# Mutating a nanobody against a primase-like DNA-binding domain-containing protein

The target is a primase-like DNA-binding domain-containing protein from Bacillales.

Target sequence: MVGDFIKDNIVRDQGHKTSHKDLYEKYVEYCKGENEEPCSKNKFGRVMKAFDCGANTNCRGVRMHKGIRLKNEQKG

Starting nanobody (VHH), numbered sequentially rather than by an antibody scheme: EVQLLESGGGEVQPGGSLRLSCAASGFTFSDYGFSWYRQAPGKQREWVSHINIDLIAVYAESVKGRFTISRDNAKNTLYLQMSSLRAEDTAVYYCARFQIPEDGVEIVWGQGTLVTVKP

In silico complex, binder last:
């Protein structure tokens, strides 16, 4: 499901950032819409990293996915 | 021209093994990540596995522990070793060159190779 989520929902957008928590919540919603069980948040992060969509921790300890957005979000 | 050509599909008994290959041409193979996808009859194409340029491999939960993705950059070839095959693994398997450019996802698909797991 994570690879399908990325294919269907993720685009690059330099200057955008999305928290790892928020992105995982959207992935869980995607899985529910497909009647599938989501993988763990840590597994989700590993797959995102393998697709070059990984997160880094900012100075406040929050993991952020920089340079990507969900297709339906405003560019920004 | 960019081309991906899968091979190695066939019929196999449950519990059996197959190795799929994807021969690539027309681009610099080592610069890209690749995925395997599959499509069972009457279903949407679904992601199976991905390997990036640093050889980090990830898998869908349904195949984890049974399938192994690998690549040989010297031979411009992507592989999927499948073992412990089940009836639900029956599908056309596609290799895909995967890239996420600005404002899009860009995927180059192979033609597919059929894997049939006989009940």
């Amino acid at each position: 499901m994570v690879g399908d989520f990325i294919k269907d929902n993720i685009v690059r957008d330099q200057g955008h950032k999305t928290s790892h928590k928020d992105l995982y919540e959207k992935y869980v919603e995607y899985c529910k819409g497909e009647n599938e069980e989501p993988c763990s948040k840590n597994k989700f992060g590993r797959v995102m990293k393998a697709f070059d969509c990984g997160a880094n921790t900012n100075c406040r300890g929050v993991r952020m996915h920089k340079g990507i957005r969900l297709k339906n979000e405003q560019k920004g | 021209e960019v081309q991906l050509l899968e091979s190695g599909g066939g019929e196999v008994q449950p519990g059996g093994s197959l190795r799929l290959s994807c021969a690539a041409s027309g681009f610099t193979f080592s610069d890209y990540g690749f995925s395997w996808y599959r499509q069972a009859p009457g279903k949407q194409r679904e992601w199976v596995s991905h390997i990036n340029i640093d050889l980090i491999a990830v898998y869908a939960e349904s195949v984890k522990g049974r399938f192994t993705i690998s690549r040989d950059n010297a031979k411009n070839t992507l592989y999927l070793q499948m073992s412990s095959l089940r009836a639900e693994d029956t599908a056309v398997y596609y290799c895909a060159r995967f890239q996420i450019p600005e404002d899009g996802v860009e995927i180059v698909w192979g033609q597919g190779t059929l894997v049939t797991v006989k009940p």

Every structure and every effect on binding described here comes from computation, not experiment.

1. Problem: What happens on mutating the binder's phenylalanine 98 to asparagine, in CDR3? Solution: Predicted affinity stays about the same, and the starting design is retained. Phe98 lies against the target's Ile6, Lys7 and Phe51, whereas Asn98 makes no lasting contact. A backbone hydrogen bond to target Arg12 also shifts from binder Ile100 to Pro101. The contacts do not explain why losing the ring costs so little.

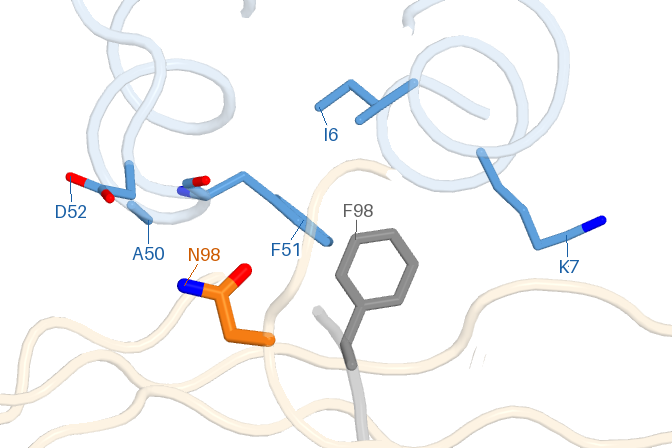
Phenylalanine 98 to asparagine near target Ile6, Lys7 and Phe51, with the old side chain gray, the new one orange and target residues blue. In every panel, a dashed line is a polar contact in that particular model; the text goes by what most predictions agree on, which may be fewer bonds.

2. Problem: How does glutamate 102 to aspartate, also in CDR3, compare? Solution: The candidate scores level with the starting design and is set aside. The shorter side chain no longer puts a negative charge near target Asp13 and only grazes target Arg12. Binder Asp103, however, loses its backbone hydrogen bond with that arginine, so the two effects may cancel.

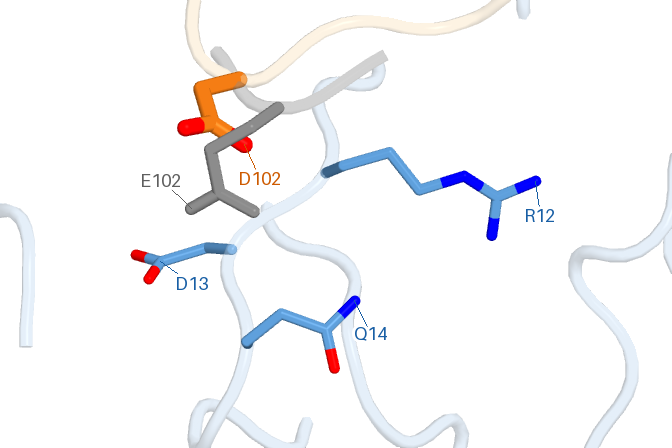
Glutamate 102 to aspartate, with target Arg12, Asp13 and Gln14.

3. Problem: What follows from pairing asparagine 52 to glutamate, in CDR2, with phenylalanine 98 to methionine? Solution: The pair is predicted to destabilize the complex and is dropped. Binder Asn52 normally hydrogen-bonds to the backbone of target Ala50, while Phe98 meets target Ile6, Lys7 and Phe51. Glutamate cannot donate a hydrogen bond as asparagine does, but this candidate cannot be placed reliably on the target, and neither mutation can be blamed alone.

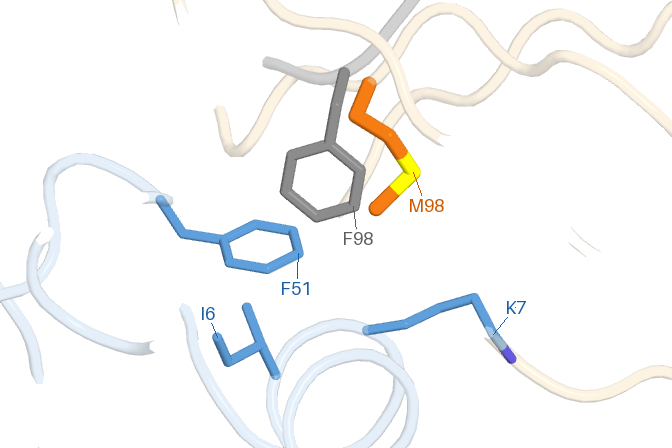
Phenylalanine 98 to methionine, with target Ile6, Lys7 and Phe51.

4. Problem: What is the effect of aspartate 54 to glycine, in CDR2? Solution: Predicted affinity increases, making this the best design so far. Neither residue touches the target consistently, so contacts offer no explanation. Glycine may let the loop adopt a more suitable backbone shape, or removing the charge may help.

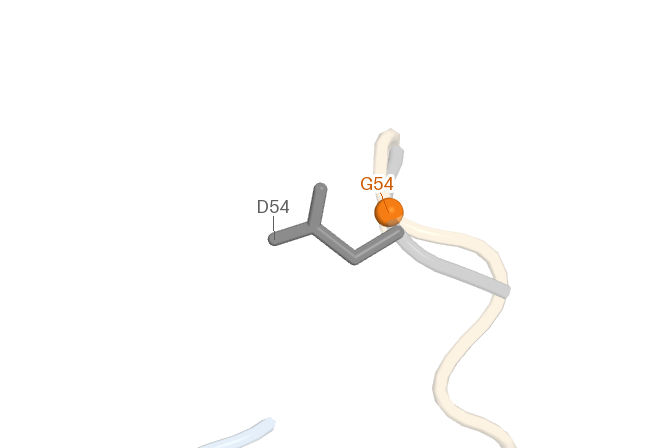
Aspartate 54 to glycine, with no target residue near enough to be drawn.

5. Problem: With Gly54 carried forward, how does the binder respond to serine 35 to threonine, in CDR1? Solution: The mutation is computed to be neutral and is not kept. Both residues only brush target Phe51. Threonine preserves the hydroxyl, and its extra methyl group appears to be tolerated.

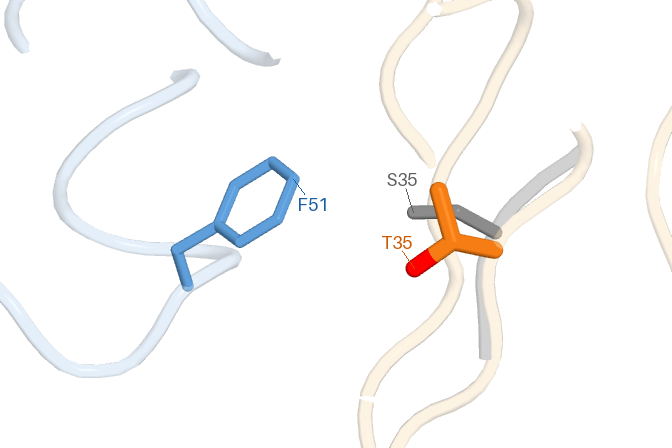
Serine 35 to threonine, beside target Phe51.

6. Problem: What about serine 35 to valine? Solution: This candidate scores below the best design so far. Val35 still only skims target Phe51, but packing shifts around it. Binder Trp47, His50 and Phe98 lose contact with target Val47, Ala50 and Lys7, respectively, while binder Val58 and Ile100 gain contacts. Since valine is about the size of threonine, the missing hydroxyl is a plausible cause.

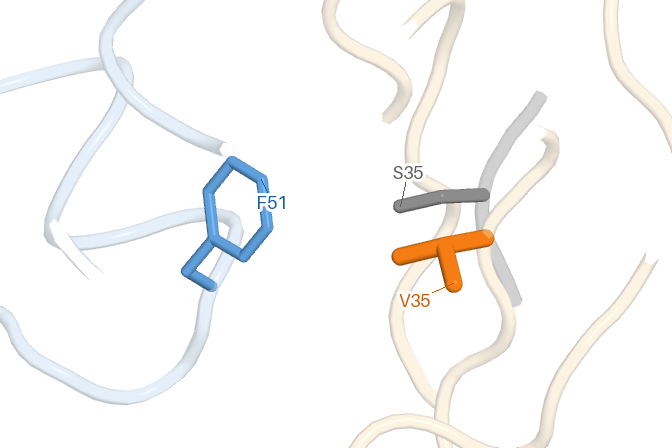
Serine 35 to valine, beside target Phe51.

7. Problem: How do glutamate 102 to tyrosine and aspartate 103 to arginine fare together in CDR3? Solution: Predicted affinity is essentially unchanged, and neither is adopted. Binder Tyr102 rests on target Arg12 and removes the like-charge pairing with target Asp13, while binder Trp109 reaches target Lys7. Arg103 forfeits the aspartate's salt bridge to target Arg69 and backbone bond to target Arg12. The gains may offset those losses.

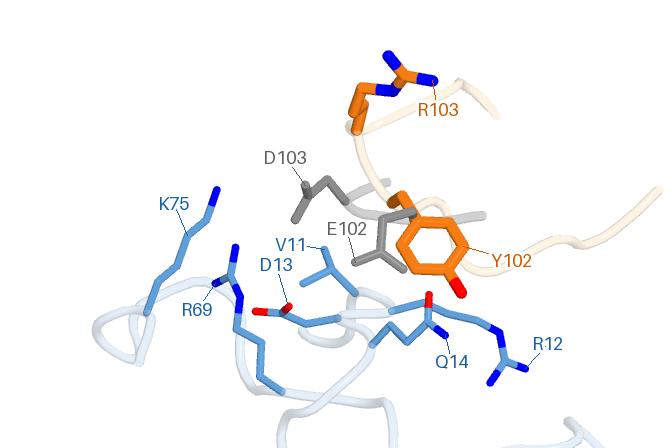
Glutamate 102 to tyrosine and aspartate 103 to arginine, with target Arg12, Asp13, Arg69 and Lys75.

8. Problem: What comes of aspartate 31 to serine, in CDR1, together with proline 101 to glycine, in CDR3? Solution: The pair is predicted to stabilize the complex, and both join the best design so far. Binder position 31 has no stable contact either way. Gly101, which has the backbone NH that proline lacks, turns a glancing touch on target Arg12 into a backbone hydrogen bond, replacing those from binder Ile100 and Asp103. Ile100 gains packing against target Ile6 and Ile10, and binder Glu102 against Arg12. CDR3 seems to settle more closely, though neither mutation is tested alone.

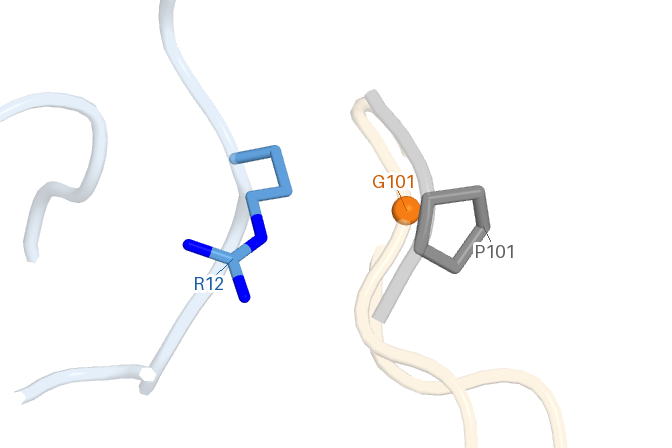
Proline 101 to glycine, beside target Arg12.

9. Problem: Where does isoleucine 56 to leucine, in CDR2, leave the design? Solution: There is no clear predicted gain or loss, so Ile56 stays. Leucine keeps the contact with target Ala50 and adds target Lys49, while binder His50 and Asn52 also close against that alanine. Extra contacts need not raise predicted affinity.

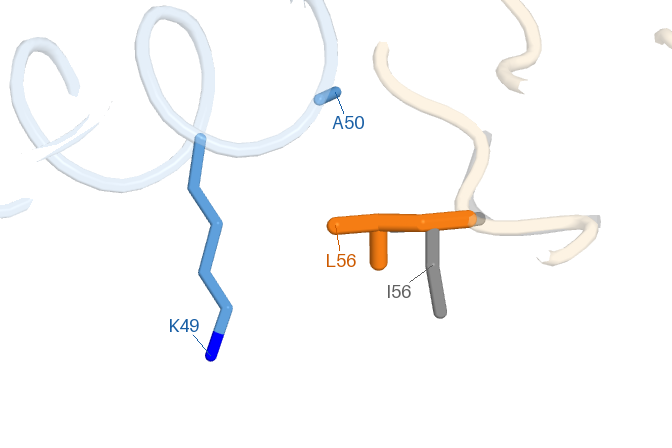
Isoleucine 56 to leucine, with target Lys49 and Ala50.

10. Problem: What results from isoleucine 100 to tyrosine plus glutamate 102 to aspartate, in CDR3? Solution: The combination is computed to be unfavorable. Binder Tyr100 keeps target Ile6, Ile10 and Arg12, trades Val11 for Cys53, and hydrogen-bonds to the backbone of target Phe51. Binder Asp102 loosens the contact with target Arg12, and binder Phe98 leaves target Ile6 and Lys7. The new ring may fit less well than isoleucine, but this candidate does not isolate it.

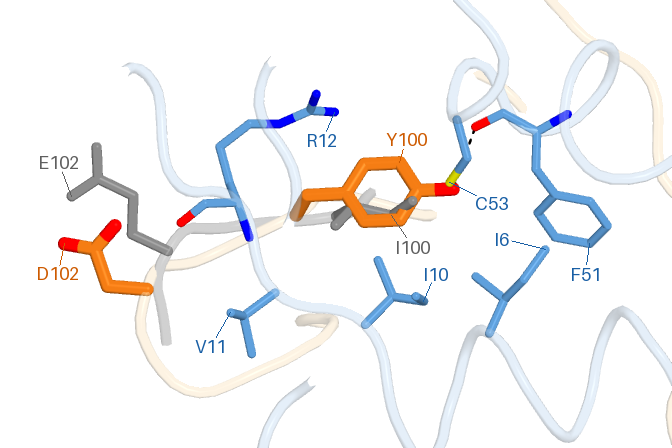
Isoleucine 100 to tyrosine and glutamate 102 to aspartate, with target Ile6, Ile10, Arg12, Phe51 and Cys53.

11. Problem: How does isoleucine 100 to tryptophan perform by itself? Solution: Predicted affinity decreases. Tryptophan retains all of isoleucine's partners, adding target Cys53 and a hydrogen bond to the backbone of target Phe51. Yet binder Phe98 again leaves target Ile6 and Lys7, and binder Gly101 loses its bond to target Arg12. A bulky ring here probably makes its contacts at the expense of the surrounding loop.

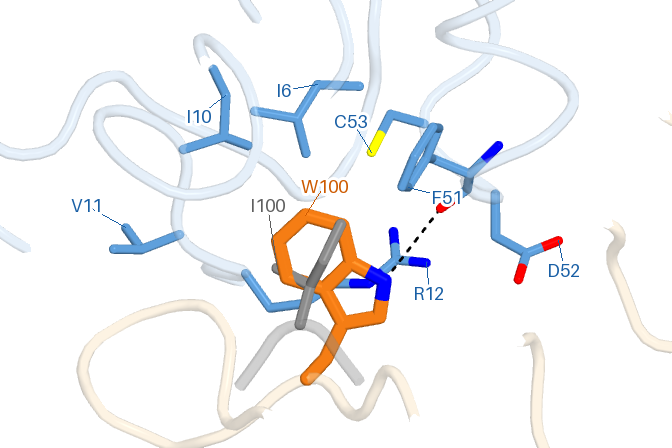
Isoleucine 100 to tryptophan, with target Ile6, Ile10, Val11, Arg12, Phe51 and Cys53.

12. Problem: What does valine 58 to tryptophan do in CDR2? Solution: It brings a large predicted loss. Binder Val58 sits against Val47 and Ala50 on a target helix, and with tryptophan no dependable binding arrangement emerges. There is probably too little room beside the helix for so large a side chain.

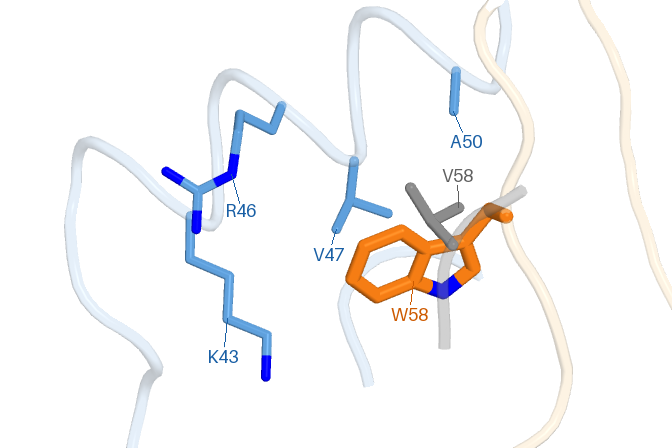
Valine 58 to tryptophan, with target Lys43, Arg46, Val47 and Ala50.

13. Problem: How does serine 35 to tyrosine, in CDR1, turn out? Solution: The candidate scores far below the best design so far. Serine lies at the edge of target Phe51, whereas with tyrosine the binder's placement becomes uncertain. Taken with threonine and valine, this suggests that the position needs small size as well as a hydroxyl.

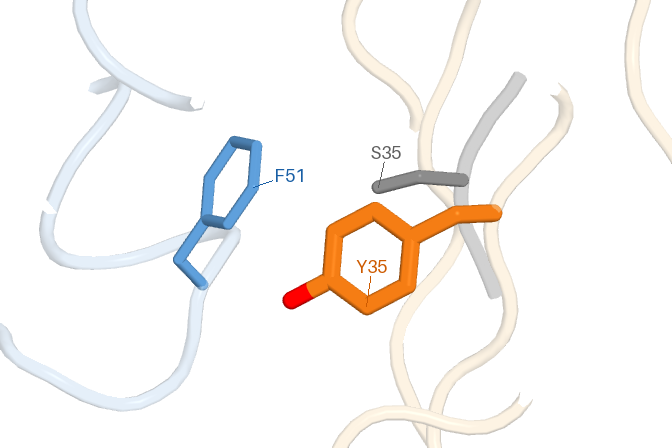
Serine 35 to tyrosine, beside target Phe51.

14. Problem: What is the consequence of asparagine 52 to glycine, in CDR2? Solution: The mutation is predicted to destabilize the complex. Glycine bonds to the backbone of target Ala50 through its own backbone, and binder His50 and Ile53 gain hydrogen bonds nearby. In the binder's framework, however, Tyr37 loses target Lys7, and Trp47 loses target Gly3 and Asp4. Drawing CDR2 inward may tip the framework away from the target's first helix.

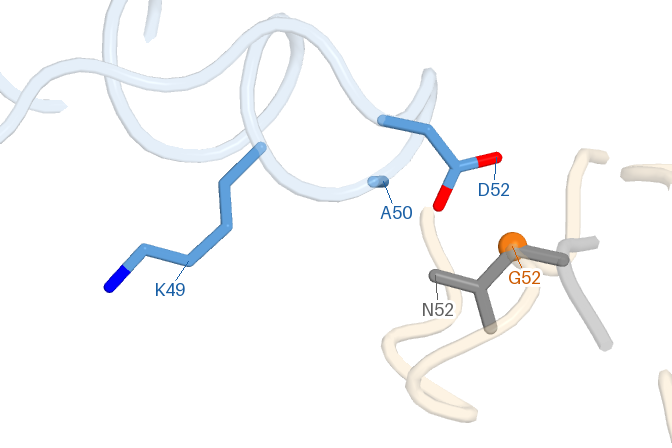
Asparagine 52 to glycine, with target Lys49, Ala50 and Asp52.

15. Problem: How does the complex respond to isoleucine 100 to glutamate, in CDR3? Solution: Predicted affinity decreases sharply. Binder Ile100 nestles against target Ile6, Ile10, Val11 and Arg12, while the glutamate candidate yields no trustworthy model of the complex. Burying a charge on this largely nonpolar patch is likely to be costly, even with an arginine nearby.

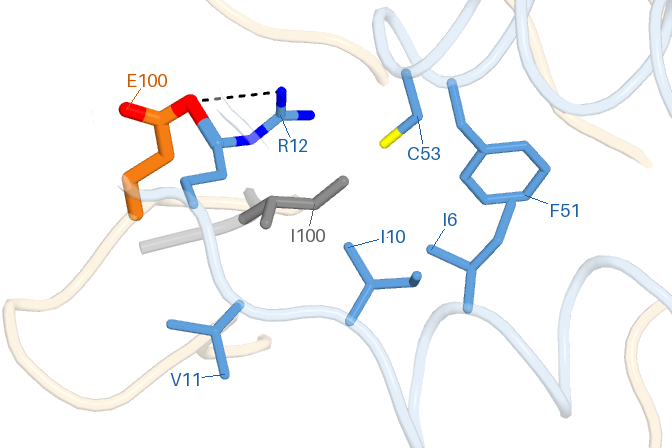
Isoleucine 100 to glutamate, with target Ile6, Ile10, Val11 and Arg12.

16. Problem: What happens with valine 105 to glutamine, in CDR3? Solution: The candidate scores about even with the best design so far and is not kept. Glutamine preserves valine's contact with target Lys7 and adds hydrogen bonds to the backbone of target Ile6 and Ile10. Those bonds may only repay the cost of taking the amide out of water.

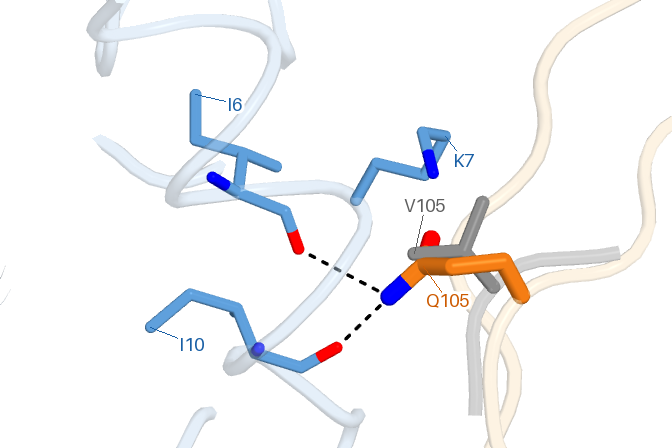
Valine 105 to glutamine, with target Ile6, Lys7 and Ile10.

17. Problem: How does valine 58 to alanine, in CDR2, compare? Solution: The mutation is computed to be favorable and enters the best design so far. Alanine keeps the contact with target Val47 and gives up target Ala50, while binder Asn52 gains packing against target Asp52. A smaller side chain may let CDR2 sit more comfortably along the helix, consistent with the tryptophan result.

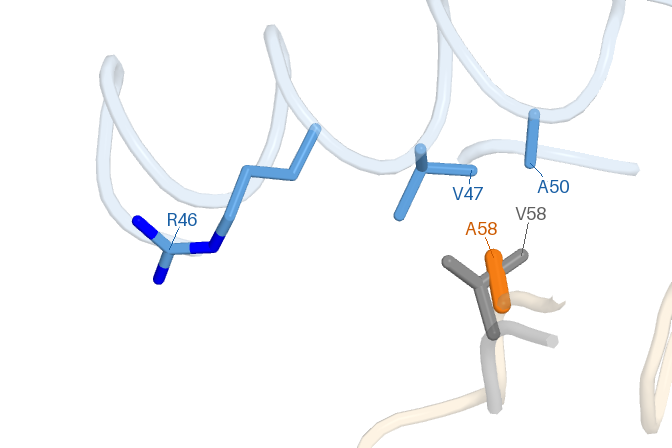
Valine 58 to alanine, with target Arg46, Val47 and Ala50.

18. Problem: What follows from alanine 58 to leucine, in CDR2, combined with glycine 101 to valine, in CDR3? Solution: The pair is predicted to destabilize the complex severely. Beforehand, binder Ala58 touches target Val47 and binder Gly101 bonds to target Arg12, but afterward no reliable placement is found. Leucine may crowd the helix and valine may restrict the loop's backbone, though their effects cannot be separated.

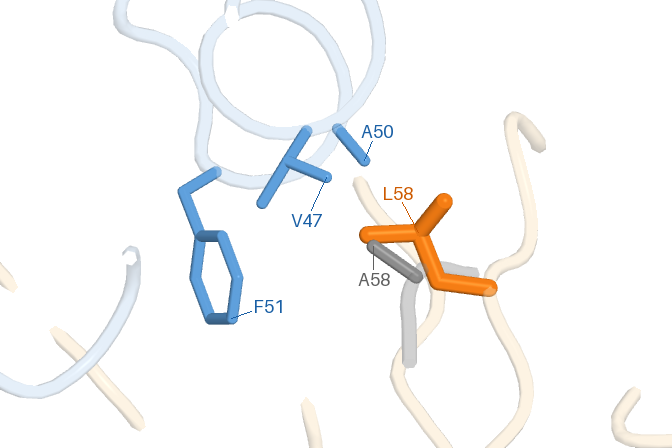
Alanine 58 to leucine, with target Val47, Ala50 and Phe51.

The best design overall is candidate 17, which scores far above the starting nanobody. It carries aspartate 31 to serine, aspartate 54 to glycine, valine 58 to alanine and proline 101 to glycine.

Final sequence: EVQLLESGGGEVQPGGSLRLSCAASGFTFSSYGFSWYRQAPGKQREWVSHINIGLIAAYAESVKGRFTISRDNAKNTLYLQMSSLRAEDTAVYYCARFQIGEDGVEIVWGQGTLVTVKP

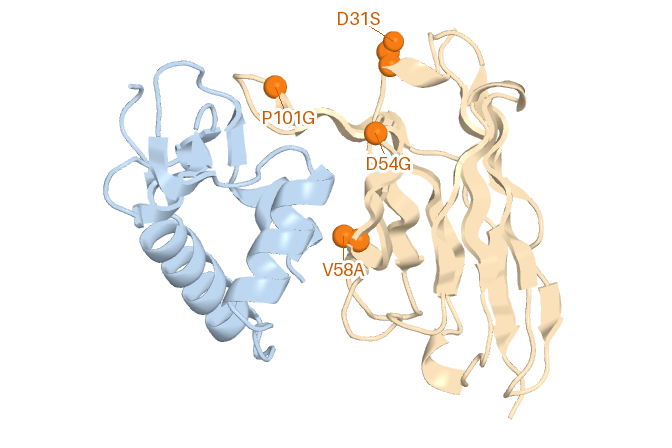
The whole final complex, with the target pale blue, the binder pale orange and the side chains that differ from the start as orange spheres.

Against this target, the predictions favor a binder that covers its nonpolar surfaces without crowding them. In CDR3, they favor a medium-sized aliphatic residue, Ile100, against target Ile6, Ile10, Val11 and Arg12, next to Gly101, whose backbone bonds to that arginine. In CDR2, they favor a small Ala58 against target Val47, the amide of Asn52 for hydrogen bonds to target Ala50 and Asp52, and glycine over aspartate at position 54, away from direct contact. Binder position 35 does best with a small hydroxyl-bearing side chain.

The framework completes the modelled interface, although no candidate mutates it: binder Tyr37 meets target Lys7, binder Trp47 covers target Gly3, Val47 and Phe51, and binder Glu61 forms a salt bridge with target Lys43. Binder positions 56, 98, 102 and 105 touch the target but tolerate some substitution. The predictions argue against aromatic or acidic residues at binder position 100, bulk at 58, valine or tyrosine at 35, and removing the side chain at 52.